# Fitting a nanobody to a Pseudomonas prophage protein

A surface that mixes arginines with aromatic and aliphatic side chains poses a chemical problem: a binder must cover the nonpolar groups without stripping the charges of water and leaving them unpaired. The target here, a protein from the Pseudomonas prophage PssSM-03, presented such a surface.

Target sequence: MSKQFDMELFLAGVLTGSHATRRRHVRQAKIIQAEIAEHWQRKTPWAWQRKHVAWFLDHRLAERSQATRYYYLLTVQLLARRLETSWVFHR

Starting nanobody (VHH): EVQLVESGGGLVQPGRSLTLSCAASGFTVSDWFMGWYRQAPGKQRELVAAIIEGATLYADSVKGRFTISRDNAKNSIYLQMNSLRPEDTALYYCAAREADTDYTYWGQGTQVTVSS

Backbone model:
């Protein structure tokens, strides 16, 4: 029986803020994970490159408001911190 | 019920300062995208400054002159506007948006007029 990836556990060491804010980050991170897995077949964040995350921000959020993009950029920053990488994206 | 109430607008001379305030109710400001927008006559509403968590964002035209801030105890945000110019004349709106929604809550607006 294979071990399932747990996004909440993965982010636990970098999550901060209120309970509501932490739940939002986990929810958004799961959305990013599902989209990258569907399009790129990269199942966990350990397999991500900058291009996978840039694709999500540019393709899946292209028709969304500036506020929605900014919300996701904050979650992406947490993911990058957890992966110990320095991805930089435009707002 | 979500409500946003702006205050602090007025008539000022170029080069002077104003502080706008927005008191929020029905939600916690530190959990939401909070922003200041402005609309001059005949122009589209534009984002001036925004804050969420510890991150801020500014329009290029106001960087270095305007500062957005948040007071969680008062559930309020502020816009400190320094070195005001005639082109800053507009109706200023407080705006709030919950994550993953397309709906923006707006205040009634507060007028800022910068003229000699």
């Amino acid at each position: 029986m294979s071990k399932q990836f747990d996004m909440e556990l993965f982010l636990a060491g970098v999550l901060t803020g209120s309970h509501a804010t932490r739940r939002r980050h986990v929810r958004q991170a799961k959305i990013i994970q599902a989209e990258i897995a569907e399009h790129w077949q990269r199942k966990t964040p350990w397999a991500w490159q900058r291009k996978h995350v840039a694709w999500f921000l540019d393709h899946r959020l292209a028709e969304r408001s500036q506020a929605t993009r900014y919300y996701y950029l904050l979650t992406v920053q947490l993911l990058a911190r957890r992966l110990e990488t320095s991805w930089v994206f435009h707002r | 019920e979500v409500q946003l109430v702006e205050s602090g607008g007025g008539l000022v001379q170029p080069g002077r300062s104003l502080t706008l305030s927005c008191a929020a109710s029905g939600f916690t400001v530190s959990d939401w995208f909070m922003g200041w927008y402005r609309q001059a006559p005949g122009k589209q509403r534009e984002l001036v400054a925004a804050i969420i968590e510890g991150a801020t964002l500014y329009a290029d035209s106001v960087k270095g002159r305007f500062t957005i801030s948040r007071d969680n105890a008062k559930n309020s945000i502020y816009l400190q506007m320094n070195s005001l110019r005639p082109e800053d004349t507009a109706l200023y709106y407080c705006a709030a948006r919950e994550a993953d929604t397309d709906y923006t809550y707006w205040g009634q607006g507060t007028q800022v007029t910068v003229s000699s």

The site was largely helical. It included the target's Ala67, Tyr70, Tyr71 and Leu74, along with its Arg24, Arg27, Arg64 and Arg91. Residues are numbered sequentially along each chain, without an antibody numbering scheme.

Every structure and binding effect described here, however plausible, was computed and not measured. Each mutant was built on and compared with the best design so far, called the working design.

## Glu53Val and Glu98Tyr

The Glu53Val/Glu98Tyr mutant behaved as a poorer binder in the predictions. In the binder's CDR2 loop, Glu53 had formed a salt bridge with target Arg24, hydrogen-bonded to His25 and rested against Thr21 and Leu74. Glu98, in CDR3, had only grazed target Tyr71.

The mutant could not be placed reliably. Valine's inability to keep those polar bonds was a plausible cause, but the mutations were not tested separately.

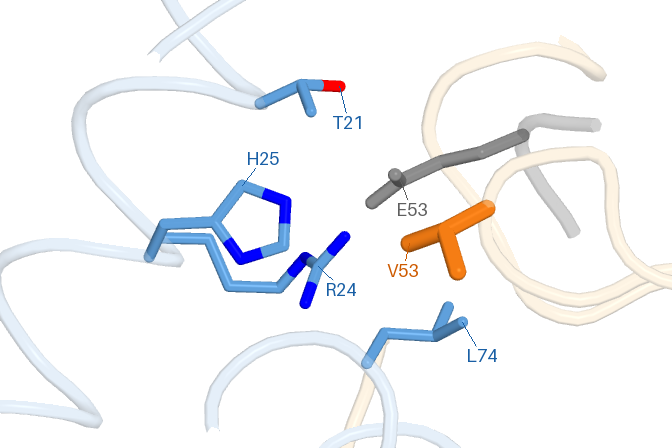
Glu53Val overlaid on the earlier pose, with the old side chain in gray, the new one in orange and target Thr21, Arg24, His25 and Leu74 in blue. Each close-up shows one of several predicted models, with close polar atoms joined by dashes; the text counts only contacts that most of the models share.

## Asp100Ser

Our model estimated that Asp100Ser greatly diminished binding. This CDR3 aspartate had formed a salt bridge with target Arg27, and without it no dependable complex emerged. Serine is polar but uncharged, so the result suggested that the negative charge mattered.

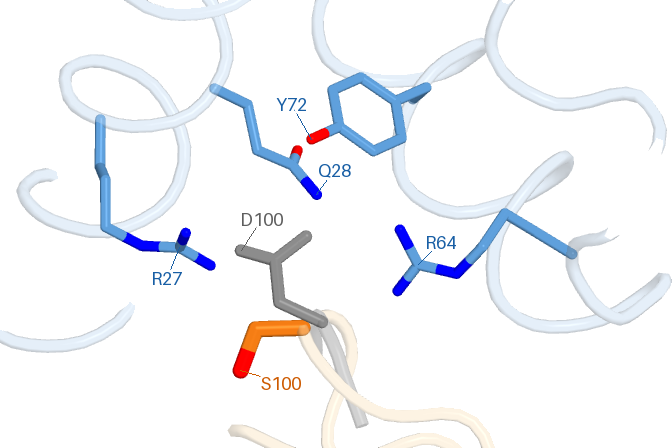
Asp100Ser beside target Arg27, Gln28, Arg64 and Tyr72.

## Ile52Ala and Arg97Gln

Next to the working design, the Ile52Ala/Arg97Gln mutant was predicted to bind about equally well. In CDR2, alanine kept isoleucine's contacts with target Tyr70 and Tyr71 but no longer reached Leu74. In CDR3, glutamine preserved the hydrogen bond to target Ser65 and the packing on Ala67, while exchanging a backbone hydrogen bond with Tyr71 for a bond to Thr68.

Elsewhere, binder Asp31 lost its bonds to target Ser18 and Thr21, while binder Ala55 and Thr101 gained backbone hydrogen bonds. Gains and losses may have cancelled, and the starting sequence remained the working design.

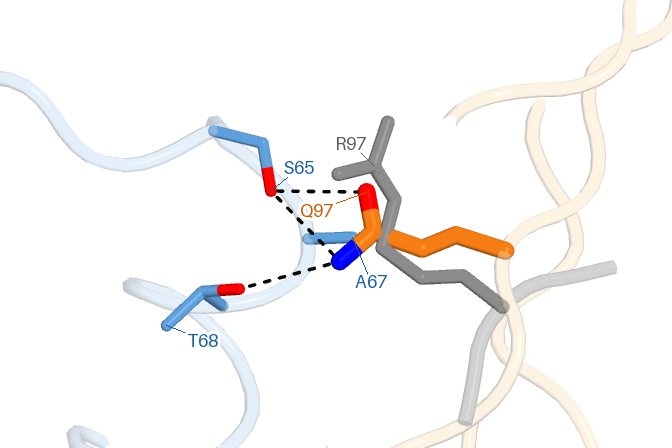
Arg97Gln with target Ser65, Ala67 and Thr68.

## Ala55Ser and Leu57Met

For predicted binding, the CDR2 pair Ala55Ser and Leu57Met was beneficial. Ala55 had scarcely met target Tyr70 and Leu74, whereas serine lay against Tyr70 and made both backbone and side-chain hydrogen bonds with it. Methionine kept leucine's contact with target Arg91 and also reached Tyr70. Between them, binder Thr56 gained a backbone hydrogen bond to target Arg91.

A small hydroxyl group and a flexible nonpolar chain apparently fitted around the tyrosine more closely. Both mutations were carried forward, and they shared the credit.

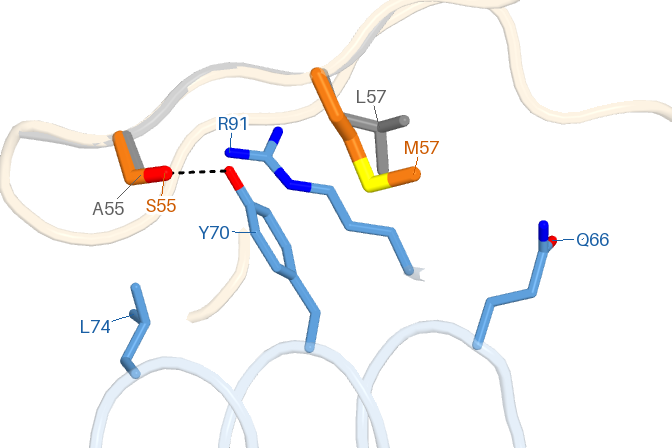
Ala55Ser and Leu57Met with target Gln66, Tyr70, Leu74 and Arg91.

## Phe33Tyr

The Phe33Tyr mutant behaved as an improved binder in the model. Both versions of this CDR1 ring sat against target Ala67, Tyr70 and Tyr71, with a backbone hydrogen bond to Tyr71. Tyrosine adds a hydroxyl capable of hydrogen bonding, but the unchanged contacts did not explain the gain. Tyr33 joined the working design.

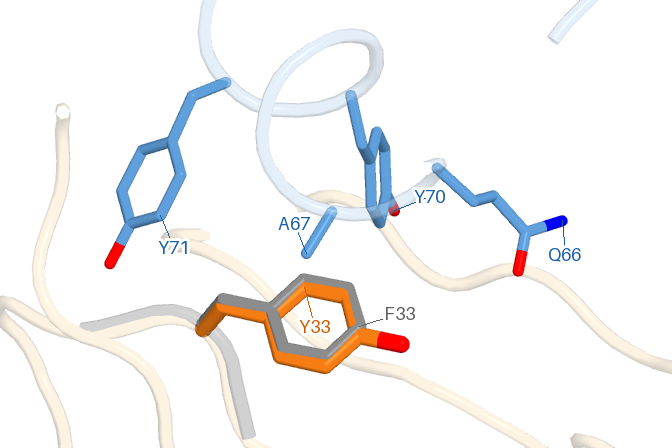
Phe33Tyr among target Gln66, Ala67, Tyr70 and Tyr71.

## Asp100Lys

The model estimated that Asp100Lys sharply weakened binding. In the working design, Asp100 paired with target Arg27 and hydrogen-bonded to Tyr72, whereas the mutant had no convincing pose. Lysine would bring a positive charge toward the arginine. Since neutral serine had also fared badly, losing the salt bridge may have been enough even without repulsion.

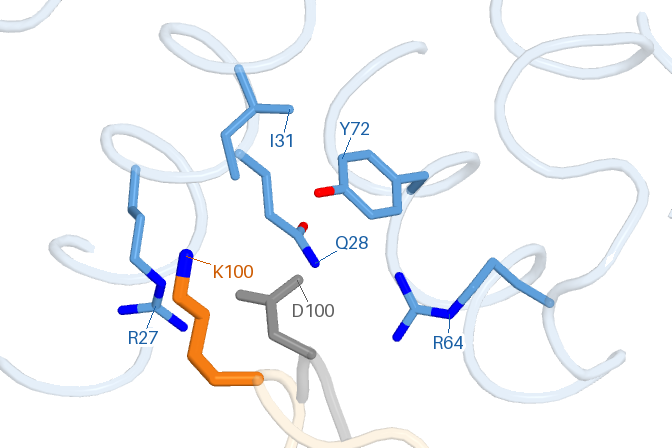
Asp100Lys overlaid on the earlier pose, near target Arg27, Gln28, Arg64 and Tyr72.

## Ile52Trp and Ala99Val

Compared with the working design, the Ile52Trp/Ala99Val mutant was predicted to bind far worse. Ile52 had nestled against target Tyr70, Tyr71 and Leu74, and Ala99 in CDR3 against target Arg24 and Tyr71. Both mutations enlarged side chains already touching the target, so crowding at either position could explain why the mutant found no reliable placement.

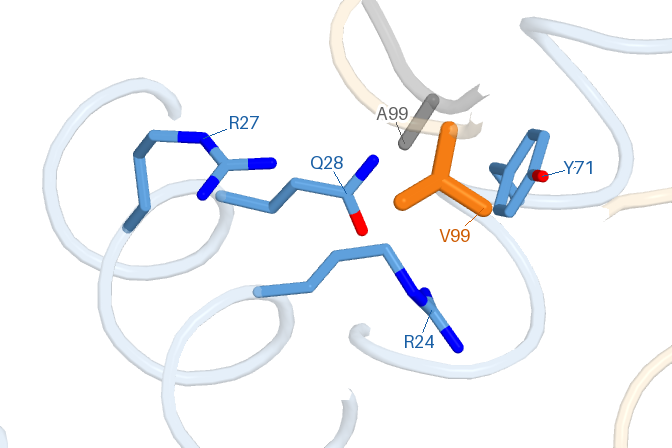
Ala99Val overlaid on the earlier pose, near target Arg24, Arg27, Gln28 and Tyr71.

## Tyr33Gln and Ile52Val

For modelled binding, Tyr33Gln with Ile52Val was strongly detrimental. Both new residues kept their predecessors' partners, and glutamine even added a hydrogen bond to the backbone of target Ala67. Binder Asp102 gained bonds too, but binder Ala50 and Thr56 lost contacts with target Tyr70, and binder Arg97 lost its bond to target Ser65.

Smaller side chains can touch the same neighbours while covering less of them. Loss of the broad aromatic face was a likely cause, although valine may have contributed.

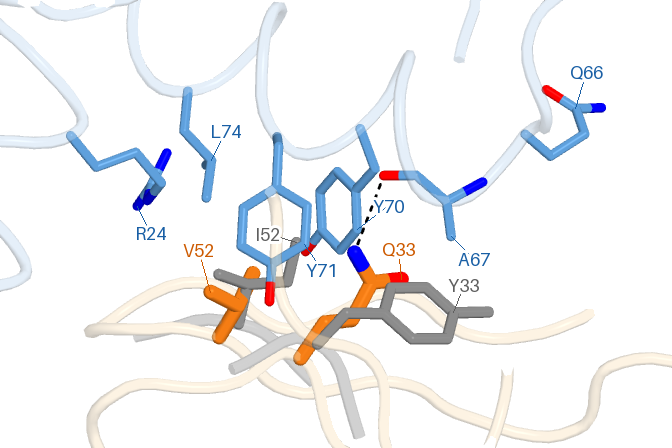
Tyr33Gln and Ile52Val with target Ala67, Tyr70, Tyr71 and Leu74.

## Trp32Asp and Ser55Arg

The Trp32Asp/Ser55Arg mutant behaved as a severely compromised binder in the predictions. Trp32 in CDR1 had only brushed target Tyr71, while Ser55 had hydrogen-bonded to target Tyr70 and Arg91. No trustworthy pose remained. The new arginine may have been too large or been repelled by target Arg91, and removing tryptophan may have unsettled CDR1 itself.

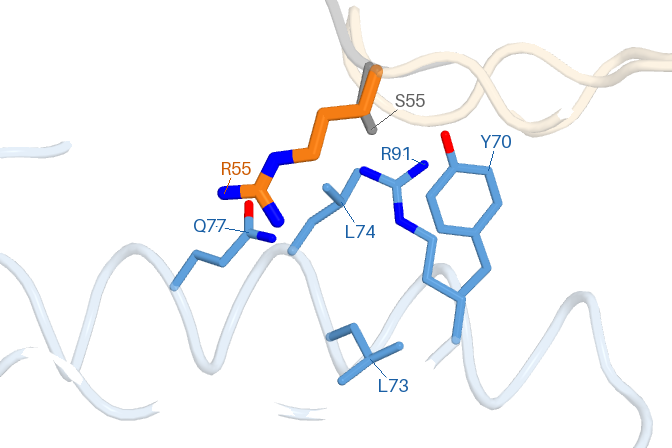
Ser55Arg overlaid on the earlier pose, near target Tyr70, Leu74 and Arg91.

## Glu53Trp, Ala99Trp and Asp100Gln

Our model estimated that Glu53Trp, Ala99Trp and Asp100Gln together greatly reduced binding. The binder gave up the carboxylates that had paired with target Arg24 and Arg27, and a large ring replaced the methyl group beside target Tyr71. The resulting complex was uncertain, and lost charge could not be distinguished from added bulk as the cause.

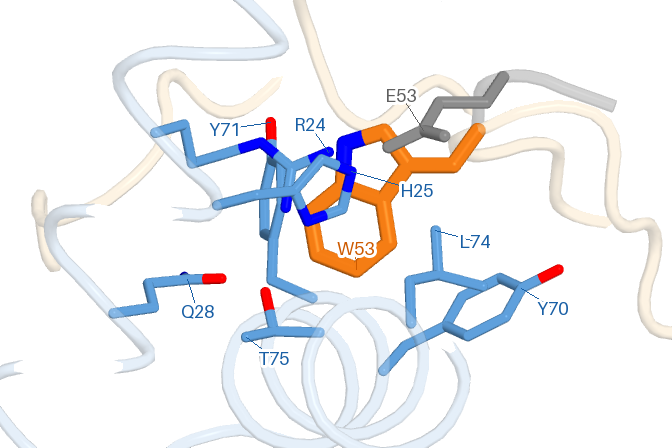
Glu53Trp overlaid on the earlier pose, near target Arg24, His25, Tyr71 and Leu74.

## Ser30His, Ile52Met and Ser55Leu

Next to the working design, the Ser30His/Ile52Met/Ser55Leu mutant was expected to bind much more weakly. Ser30 in CDR1 had hardly touched target Thr21, whereas binder Ile52 and Ser55 had both lain against target Tyr70. Leucine could not supply serine's side-chain hydrogen bonds, which offered one explanation, but there was no reliable pose to check it against.

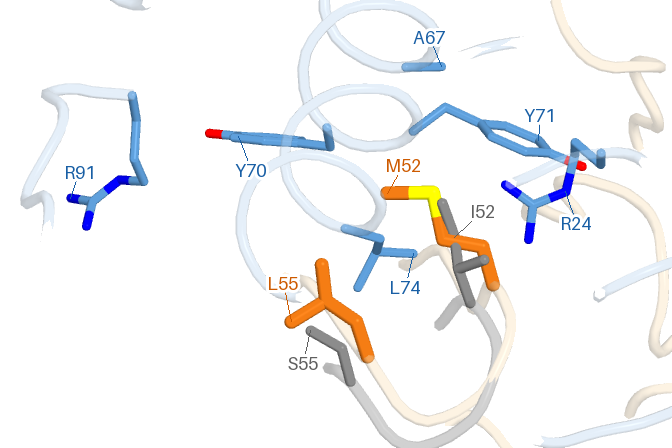
Ile52Met and Ser55Leu with target Tyr70, Tyr71, Leu74 and Arg91.

## Trp32Ile, Arg97Gly and Thr101Ile

For predicted binding, the combination of Trp32Ile, Arg97Gly and Thr101Ile was highly detrimental. Binder Trp32 and Thr101 had made only glancing contacts, while Arg97 had engaged target Ser65, Ala67 and Tyr71. The model could not settle on a complex. Glycine removes the side chain and frees the backbone, so it may have loosened CDR3, though either isoleucine could also have altered a loop.

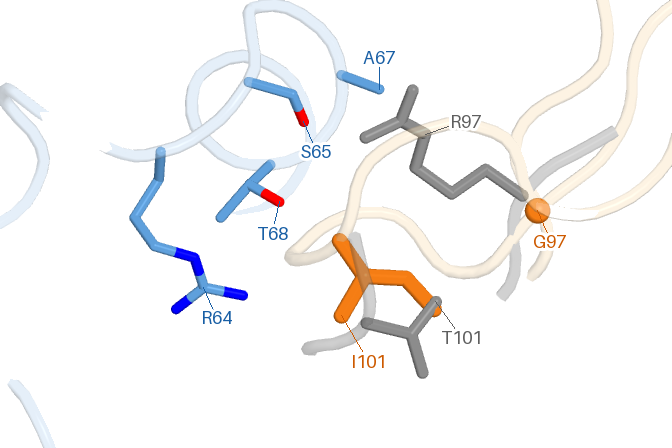
Arg97Gly and Thr101Ile overlaid on the earlier pose, near target Arg64, Ser65, Ala67 and Thr68.

## Ile52Leu

The Ile52Leu mutant behaved as a better binder in the model. Leucine met the same target residues, Tyr70, Tyr71 and Leu74, and binder Ala50 lost its contact with Tyr70, so the contacts gave no clear reason. Moving the branch point away from the backbone may have eased the fit at equal volume. Leu52 was carried forward.

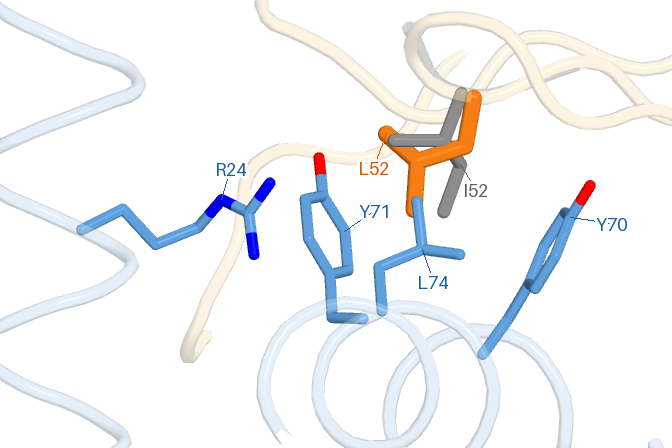
Ile52Leu with target Arg24, Tyr70, Tyr71 and Leu74.

## Ser30Glu, Arg97Lys and Glu98Asp

The model estimated that Ser30Glu, Arg97Lys and Glu98Asp together boosted binding. Lysine retained arginine's packing on target Ala67 and backbone bond with Tyr71, but not the bond to Ser65. Binder positions 30 and 98, marginal before, made no lasting contact. Binder Asp102 gained a hydrogen bond to target Thr68, while Ala99 lost its backbone bond with target Tyr71.

These exchanges did not clearly account for the gain. The extra negative charge might have suited the arginine-rich surface at a distance. All three mutations entered the working design.

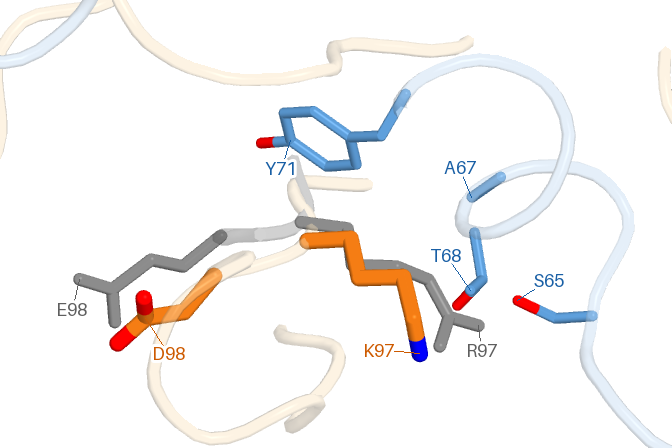
Arg97Lys and Glu98Asp with target Ser65, Ala67, Thr68 and Tyr71.

## Asp31Glu

Relative to the working design, the Asp31Glu mutant was predicted to bind worse. The CDR1 aspartate had hydrogen-bonded to target Ser18 and Thr21, but glutamate kept only Ser18. Contacts also shifted in CDR3, where Lys97 replaced Asp102 as the partner of target Thr68. With charge unchanged, the longer side chain probably matched the target's hydroxyl groups less well.

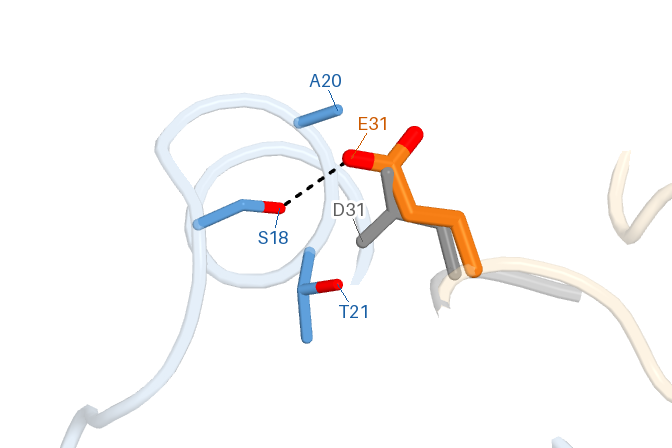
Asp31Glu beside target Ser18, Ala20 and Thr21.

## Ala50His and Ile51Leu

For computed binding, the CDR2 pair Ala50His and Ile51Leu was detrimental. Ala50 again touched target Tyr70 in the working design, and histidine did likewise, while position 51 stayed peripheral. However, binder Ser55 and Met57 stopped packing against Tyr70, and binder Tyr33 lost a hydrogen bond it had by then formed with target Gln66. The bulkier histidine may have displaced its neighbours.

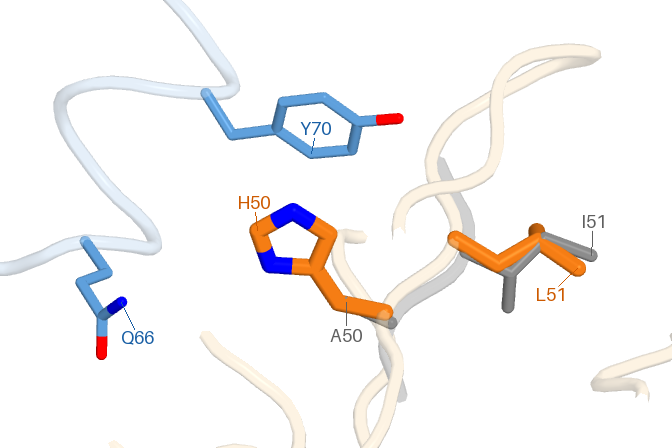
Ala50His and Ile51Leu with target Gln66 and Tyr70.

## Tyr33Ala

The Tyr33Ala mutant behaved as a far weaker binder in the predictions. Alanine kept the contacts with target Tyr71 but lost the hydrogen bond to Gln66 and the packing against Gln66, Ala67 and Tyr70. New packing between binder Glu53 and target His25 did not compensate. This single mutation supported the earlier inference that the ring's broad face mattered.

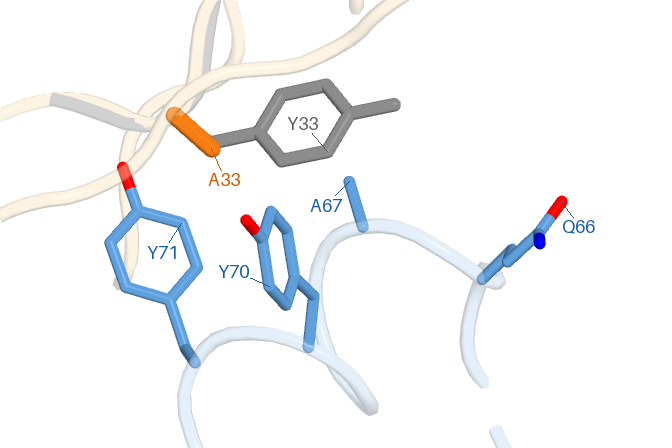
Tyr33Ala among target Gln66, Ala67, Tyr70 and Tyr71.

## The final design and the target's preferences

The best design overall combined Ser30Glu, Phe33Tyr, Ile52Leu, Ala55Ser, Leu57Met, Arg97Lys and Glu98Asp. It was predicted to bind far better than the starting nanobody, and its interface was modelled with confidence.

Final sequence: EVQLVESGGGLVQPGRSLTLSCAASGFTVEDWYMGWYRQAPGKQRELVAAILEGSTMYADSVKGRFTISRDNAKNSIYLQMNSLRPEDTALYYCAAKDADTDYTYWGQGTQVTVSS

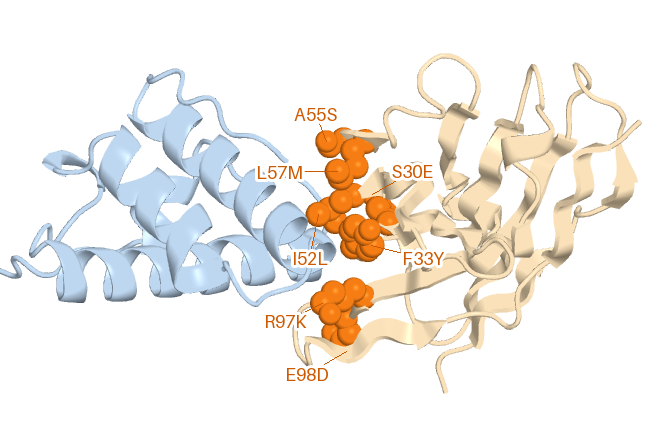
The whole final complex, with the target in pale blue, the binder in pale orange and side chains that differ from the start as orange spheres.

The predictions favored close coverage of target Tyr70 and Tyr71. On the binder, this meant an aromatic ring at position 33, preferably tyrosine, and an aliphatic residue at 52, where leucine surpassed isoleucine. Ser55 and Met57 helped as a pair around target Tyr70 and Arg91.

Around that core, the predictions favored acidic binder residues. The clearest cases were Asp100 facing target Arg27 and the short Asp31 facing target Ser18 and Thr21. Binder Glu53 and Asp102 paired with target Arg24 and Arg64, respectively, although neither was mutated alone. Binder position 97 accommodated arginine or, alongside other mutations, lysine or glutamine.

The changes most clearly disfavored were removing the binder's ring at 33, removing or reversing its charge at 100, and lengthening its acid at 31. Replacing Glu53, introducing tryptophan at 52 or glycine at 97, and adding bulk at 50, 55 or 99 also accompanied poorer predicted binding, although that evidence came only from combined mutations.